# Side-chain swaps in a minibinder for a bacterial YdhG-like protein

The target is a bacterial YdhG-like domain-containing protein.

Target sequence: MKKYASAEEYIASFPEWAAKLHVLRNIVLKNSAVKETIKWNIPVFTVDGKNILGLSAFKSHVGLWFYQGALLKDEANLLVNAQEGKTQAMRHWKFTVADIIPEDLVKVYIDEAVQYQIDGKTVVMKKDTSIVISNELKVAFEADKKLETAFEKLSNYKQKEYAEYISTAKRVATKESRLKKIIPMILEGKGLNDSYR

Starting binder sequence: GKTLEEELEEEFSEQNDRLNAALAKALSEEQTADVMMFIHANEDYIPPEALGQMIKMAQGMKEDGKSANQIENAILDAAMETVEEQRAAAQ

Folding the sequences together gives this model.
Amino acid sequence: MKKYASAEEYIASFPEWAAKLHVLRNIVLKNSAVKETIKWNIPVFTVDGKNILGLSAFKSHVGLWFYQGALLKDEANLLVNAQEGKTQAMRHWKFTVADIIPEDLVKVYIDEAVQYQIDGKTVVMKKDTSIVISNELKVAFEADKKLETAFEKLSNYKQKEYAEYISTAKRVATKESRLKKIIPMILEGKGLNDSYR
Amino acid sequence: GKTLEEELEEEFSEQNDRLNAALAKALSEEQTADVMMFIHANEDYIPPEALGQMIKMAQGMKEDGKSANQIENAILDAAMETVEEQRAAAQ
């Protein structure tokens, strides 16, 4: 894999995106608080030593990444969550070949993100309490409080994996078989897919 | 030679490239980018051995025919767990 030493070298290697990448990079660099670097082989922009923006080319678009994007007002609803239900802070703005970059609006977003970093603001992480526990799991927890305690110690994602694994089985016999499989895994503090680690 | 920190940075870079390659085989370009950007956003809390575990996970799940969405979700969960553990240990 080619290693890029600078944003200019990165952009030059994507001639089909170079014009859009240069426009976005130039807008970011208008903010005097921003420093440009290369991290993970893409342009990354920092304020006070913290990553706040990233710039990358993909097959079908260019992406401007906001590491604390959830803080932005985003009244135009232009930012997308990198992984819905998982990432609480990072957002990205995609520009296809057909998109005209709204430069003034992009600058507003960038300046807002920079100011939040200067102010020391960070996204407050919220615990997801919306996990739906199937009746089969509820009955198992009522019968074994050690199991319930172990389940409650798992990350929200692992709790969701197990709940969905049980609830997506259509037949009662399958639900019972899956429940029997996961009980020892829960007691060991493992997620459904940790066996692959 | 090299300092300990320089050796750890090189190991992280190597494992990062290997993870990117493993994900590219299993996930769409966009899914791969989303996972790698999450890792990069939290690099201070993701040691190289955690990347190695994620590589094993992606490869094994791919071999067993898990869907791209299942693989992506599992890798992100592992990354978030690592970040939470490393943040707690830093306090």

Every structure here is a computed model of the binder with its target, and every binding outcome is a prediction drawn from those models, not a measurement.

## Mutant 1: D34T+E43L

D34T+E43L is predicted to leave binding about the same. In the binder's second helix, Thr34 rests against target Ala82 just as Asp34 does. In the loop that follows, Leu43 gives up the glutamate's salt bridge to target Lys39 and hydrogen bond to target Trp40, and packs against that tryptophan instead. Those polar links may be dispensable, or the new packing may make up for them. The starting design remains the running best.

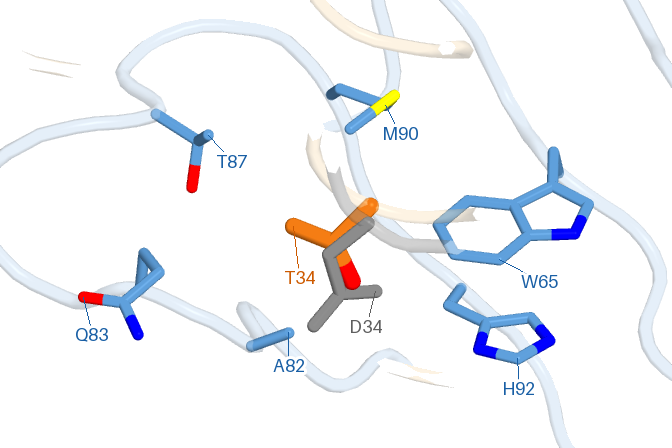
D34T near target Ala82, Gln83 and Thr87, with the old side chain in gray, the new one in orange and target residues in blue. Each close-up shows one of several predicted models, with close polar atoms joined by dashes; the text counts only contacts that most of the models share.

## Mutant 2: E81W

The E81W swap is computed to be unfavorable. Glu81, in the binder's fourth helix, forms salt bridges with target Lys158 and Arg197. The mutant has no reliable modeled placement, so its contacts are unknown, but a bulky, neutral ring is plausibly a poor substitute for an acid beside these positive charges. The swap is dropped.

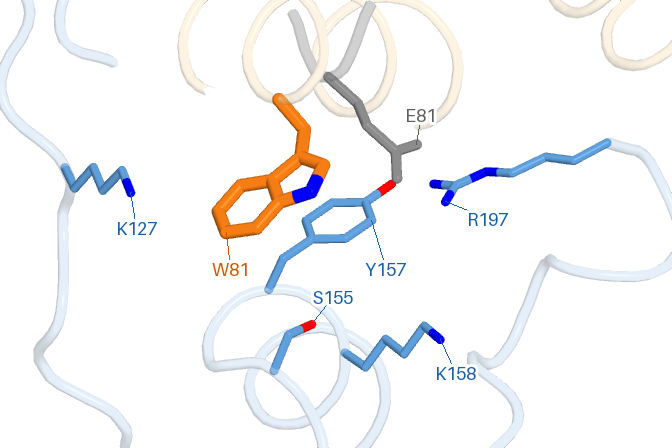
E81W with target Ser155, Tyr157, Lys158 and Arg197.

## Mutant 3: D64E

D64E is predicted to impair binding. Asp64, in the binder's third helix, packs against target Tyr196 and hydrogen-bonds to it. Glutamate keeps the charge and adds one methylene, yet the model no longer settles on a convincing complex. The hydrogen bond may depend on aspartate's shorter reach, and Asp64 stays.

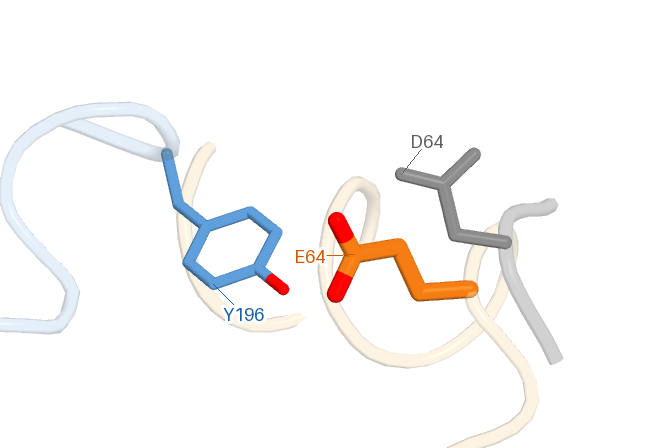
D64E beside target Tyr196.

## Mutant 4: E29I+D34F+E43A

Together, E29I+D34F+E43A are computed to be unfavorable. In the running best, binder Glu29 lies against target Phe58 and hydrogen-bonds to the backbone of target Lys59. Binder Asp34 touches target Ala82, and binder Glu43 engages target Lys39 and Trp40.

None of the replacement side chains can hydrogen-bond, and phenylalanine adds considerable bulk at position 34. With no dependable model of the bound mutant, the blame cannot be assigned, and all three swaps are set aside.

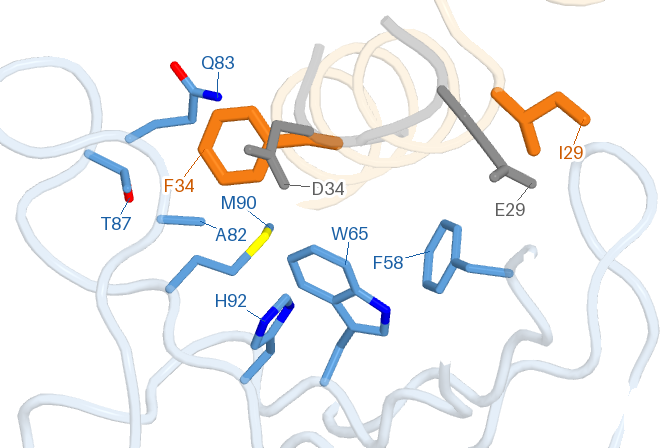
D34F and E29I with target Phe58, Trp65, Ala82 and Met90.

## Mutant 5: E30R

Predicted binding is impaired by E30R. Glu30, in the binder's second helix, makes a salt bridge with target Lys94. Arginine would turn that attraction into a meeting of positive charges, a likely explanation even though the mutant's position on the target is uncertain. The glutamate is retained.

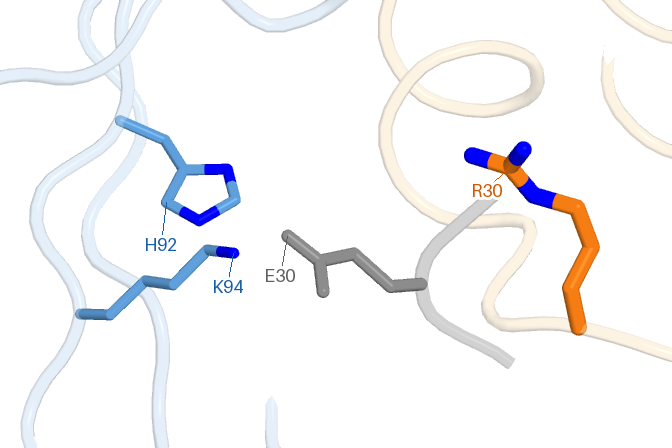
E30R, laid onto the earlier design's pose, near target His92 and Lys94.

## Mutant 6: D17I+D64M

The pair D17I+D64M is predicted to impair binding. Asp17, in the binder's first helix, touches target Met1 and pairs with target Lys3, while binder Asp64 hydrogen-bonds to target Tyr196. Hydrophobic replacements cannot reproduce the salt bridge and are ill suited to the hydrogen bond. Either loss could matter, and no trustworthy complex emerges to help distinguish them. Both aspartates stay.

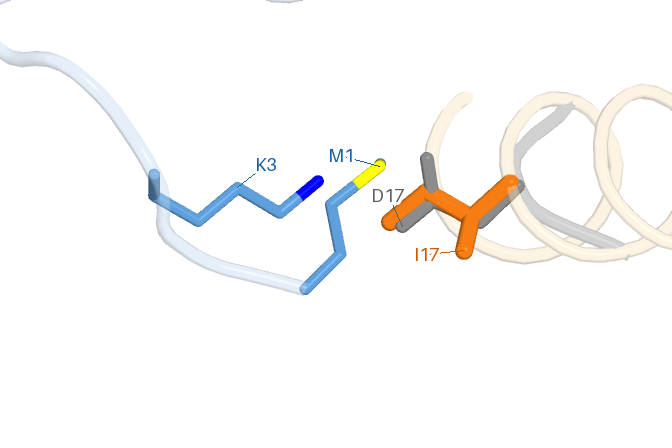
D17I, laid onto the earlier design's pose, next to target Met1 and Lys3.

## Mutant 7: S13R

S13R is computed to be unfavorable. Ser13, in the binder's first helix, only grazes target Lys3, so there is little contact to lose. A long, positive arginine might repel that lysine or crowd the area, though the bound model is too uncertain to show either. The starting design is still the running best.

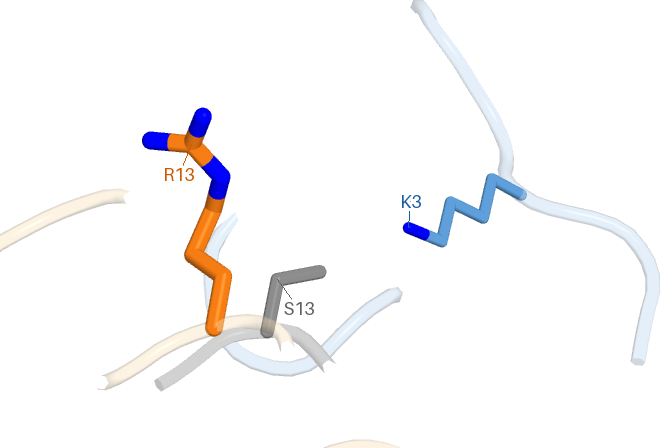
S13R near target Lys3.

## Mutant 8: E43A+D77E+M80E

For E43A+D77E+M80E, the prediction is impaired binding. In the binder's fourth helix, Asp77 touches target Tyr157 and sits near the like charge of target Glu161, while Met80 packs against target Lys86. The swaps keep an acid at 77, add another at 80 and remove binder Glu43's polar links to target Lys39 and Trp40.

Extra negative charge near target Glu161 could be costly, as could losing the methionine's packing. The mutant cannot be placed with confidence, so these remain guesses, and nothing is carried forward.

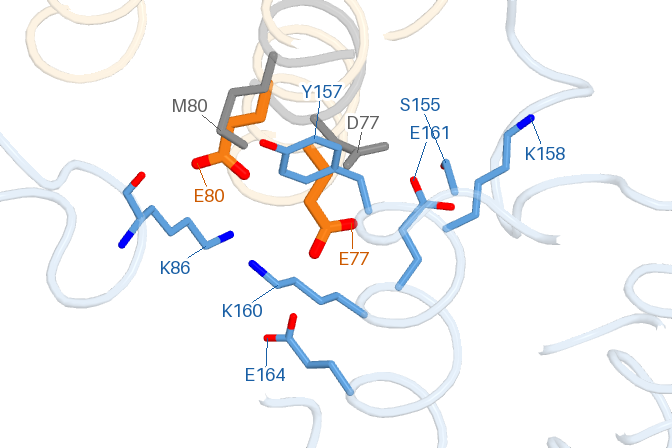
D77E and M80E with target Lys86, Tyr157, Glu161 and Glu164.

## Mutant 9: F12I

F12I is computed to be roughly neutral. Phe12, in the binder's first helix, leans on target Trp40, whereas Ile12 makes no lasting contact with the target. This aromatic pairing apparently contributes little, perhaps because binder Asn16 and His40 also pack against the tryptophan. The running best is unchanged.

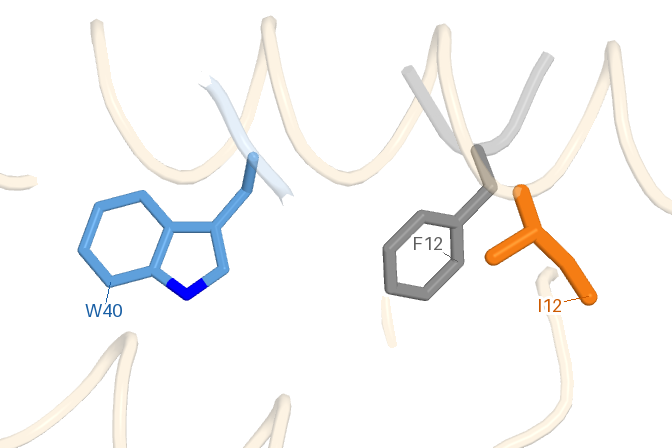
F12I beside target Trp40.

## Mutant 10: D44E+D77F

D44E+D77F is predicted to improve binding. Binder loop residue 44 goes from no steady contact to merely brushing target Lys50. Position 77 changes much more: the acid near target Glu161 is gone, and Phe77 packs against target Lys86, Tyr157, Lys160, Glu161 and Glu164. Long charged side chains have nonpolar stems, which can form a good bed for an aromatic ring.

Better packing and relief of repulsion make D77F the likelier contributor, although neither swap is tested alone. The gain comes despite the loss of some other contacts, including the salt bridge from binder Glu43 to target Lys39. This mutant becomes the running best.

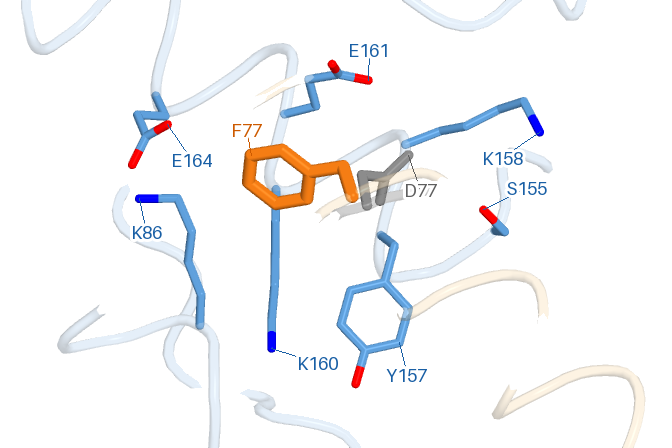
D77F among target Lys86, Tyr157, Lys160, Glu161 and Glu164.

## Mutant 11: E81D

The E81D swap is computed to be favorable. Like the glutamate in the running best, binder Asp81 hydrogen-bonds to target Ser155, packs on target Tyr157 and forms a salt bridge with target Lys158. It loses the bridge to target Arg197, while binder Asn73 gains a hydrogen bond to target Lys86.

These contacts do not clearly explain the gain. The shorter acid may simply let the fourth helix sit more comfortably, which would also fit the poor prediction for tryptophan here. E81D joins the running best.

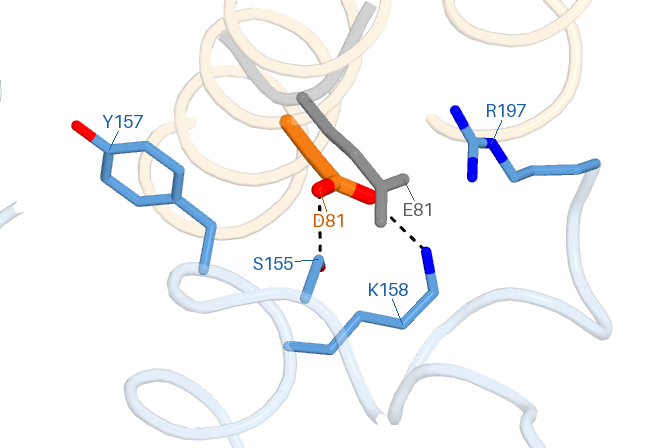
E81D with target Ser155, Tyr157, Lys158 and Arg197.

## Mutant 12: F38L+F77K+E84Q

F38L+F77K+E84Q is predicted to impair binding severely. In the running best, binder Phe38 packs on target Thr87, binder Glu84 touches target Tyr157, and binder Phe77 fills the patch around that tyrosine.

Lys77 might seem a good partner for target Glu161 and Glu164, but it lacks the broad ring and would also neighbor target Lys86 and Lys160. That makes F77K a natural suspect, though three simultaneous swaps and an unresolved complex leave the cause open. None is kept.

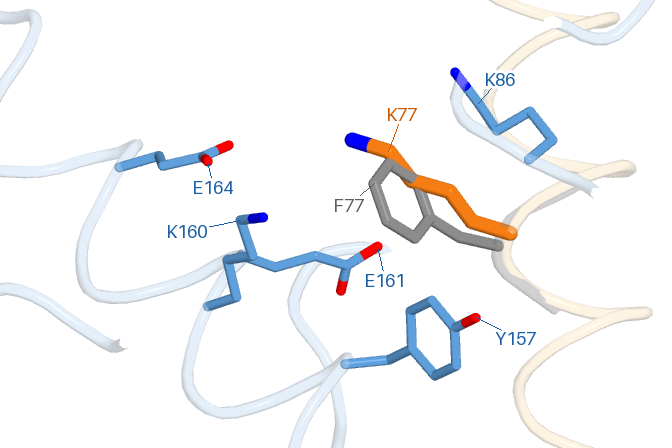
F77K with target Lys86, Tyr157, Lys160, Glu161 and Glu164.

## Mutant 13: A78F

Predicted binding improves with A78F. Ala78, in the binder's fourth helix, scarcely reaches target Arg197, while Phe78 packs against it. Aromatic rings suit arginine, offering a surface for both its nonpolar stem and its flat, charged tip. With no other contact changing, this packing is the probable source of the gain, and the swap enters the running best.

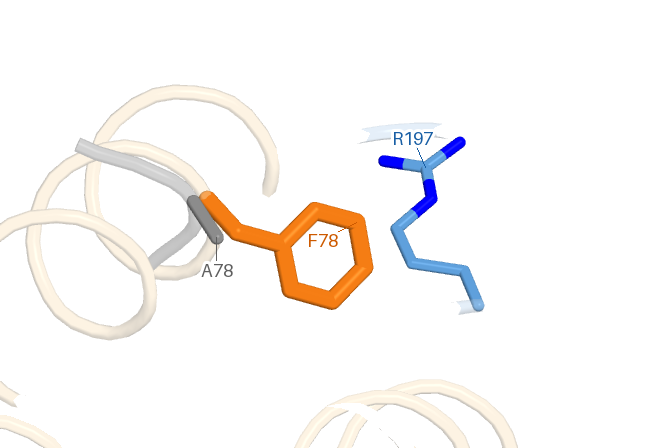
A78F beside target Arg197.

## Mutant 14: E30W+G60E

The combination E30W+G60E is computed to be strongly unfavorable. Binder Trp30 loses the salt bridge to target Lys94 and only skims target Phe58. Its neighbor Glu29 also loses its packing on Phe58 and its hydrogen bond to the target Lys59 backbone. In the binder's third helix, Glu60 packs on target Tyr196, which glycine hardly touches, but binder Gln53 lets go of target Arg197.

New contacts with target Trp40 and Trp65 evidently do not compensate. Disruption around position 30 would agree with the E30R result, although G60E may share the blame. Both swaps are discarded.

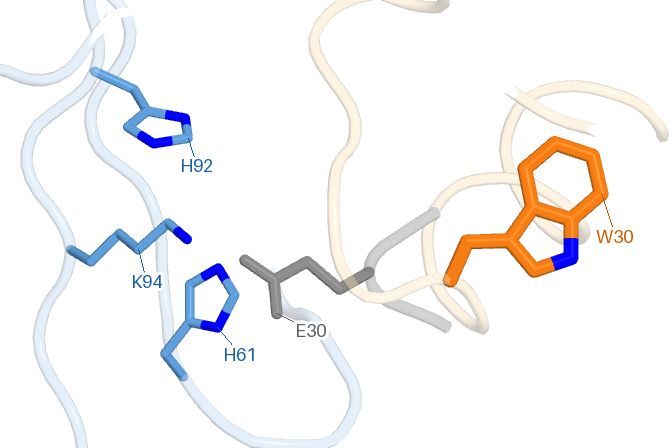
E30W near target His61, His92 and Lys94.

## Mutant 15: S13E

S13E is predicted to make little difference to binding. Binder Ser13 has no steady target contact in the running best, and Glu13 adds packing against target Trp40 without a clear benefit. Since a long acid is tolerated, arginine's earlier trouble here may owe more to charge than to length. Serine stays.

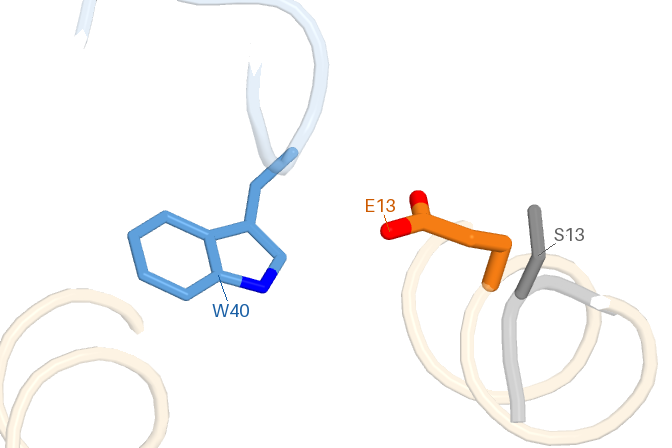
S13E next to target Trp40.

## Mutant 16: F38T+L76M+R87E

F38T+L76M+R87E is computed to be favorable. In the binder's second helix, the smaller Thr38 preserves the contact with target Thr87, so a ring seems unnecessary there. In the fourth helix, Met76 keeps leucine's packing on target Gln83 and also reaches target Lys86. Binder Glu87 largely withdraws from target Met125, which the arginine packs against.

Methionine's flexible reach is a plausible advantage, but no swap can be credited separately. All three pass into the running best.

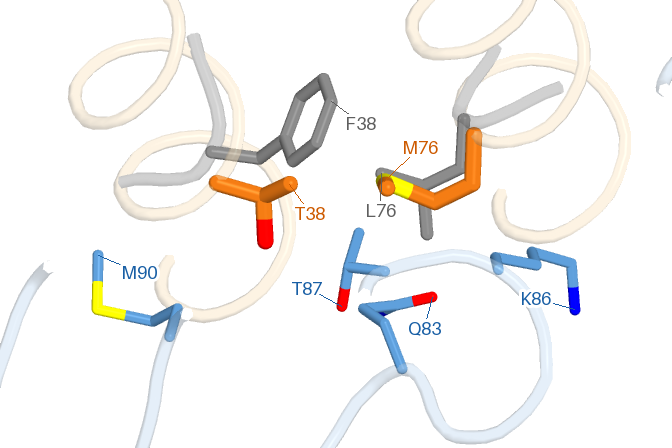
L76M and F38T with target Gln83, Lys86, Thr87 and Met90.

## Mutant 17: T38S+M61Y+F77Y

The swaps T38S+M61Y+F77Y are predicted to impair binding. Binder Tyr77 retains the phenylalanine's packing and adds a hydrogen bond to target Glu164. Binder Tyr61 keeps the methionine's contact with target Tyr196 and adds packing and a hydrogen bond with target Asn193.

However, binder Ser38 makes only glancing contact with target Thr87, binder Asp64 loses its hydrogen bond to target Tyr196, and binder Met57 slips off target Arg197. The new hydrogen bonds may not repay these losses, and no single swap can be held responsible. The running best stands.

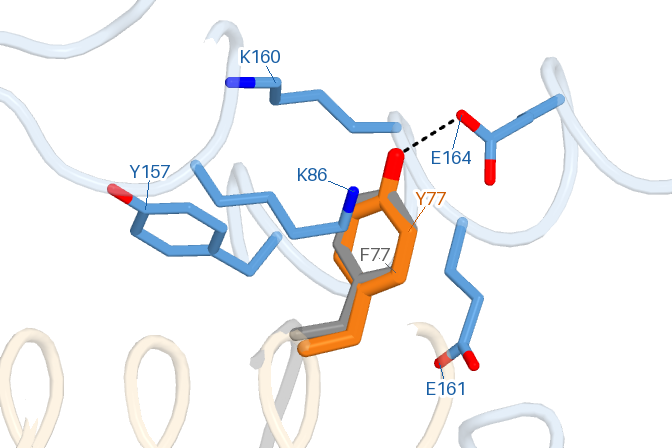
F77Y among target Lys86, Tyr157, Lys160, Glu161 and Glu164.

## The overall best design

Mutant 16 is the overall best, carrying F38T+D44E+L76M+D77F+A78F+E81D+R87E relative to the start. It is predicted to bind far better than the starting design, and its interface is modeled with confidence.

Final binder sequence: GKTLEEELEEEFSEQNDRLNAALAKALSEEQTADVMMTIHANEEYIPPEALGQMIKMAQGMKEDGKSANQIENAIMFFAMDTVEEQEAAAQ

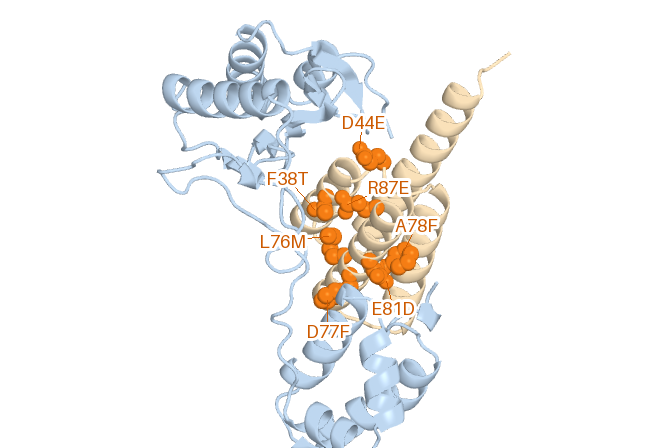
The whole final complex, with the target in pale blue, the binder in pale orange and the side chains that differ from the start as orange spheres.

## What this target wants from a binder

Along the binder's fourth helix, the predictions favor aromatic packing beside a short acid. Phe77 covers the patch around target Tyr157, Phe78 lies against target Arg197, and Asp81 meets target Ser155 and Lys158. The choices at 78 and 81 have support from single swaps, while the case for Phe77 rests on combined ones. Methionines at binder positions 76 and 80 add packing on target Lys86.

In the binder's second helix, the models favor keeping Glu30 opposite target Lys94 and Glu29 against target Phe58 and Lys59, with threonine sufficient at 38. Binder Met37 nestles among target Ile42, Trp65, Tyr67 and Met90, though it is never varied. Elsewhere, the favored design keeps binder Asp64 and Met61 on target Tyr196 and binder Asp17 paired with target Lys3.

The predictions argue against arginine at binder positions 13 and 30, near target lysines, and against tryptophan at 81 or a longer acid at 64. Swaps at binder positions 12, 13 and 43 that reshuffle contacts with target Trp40 bring no computed gain, and added hydrogen bonds are no assurance of one when established contacts are lost along the way.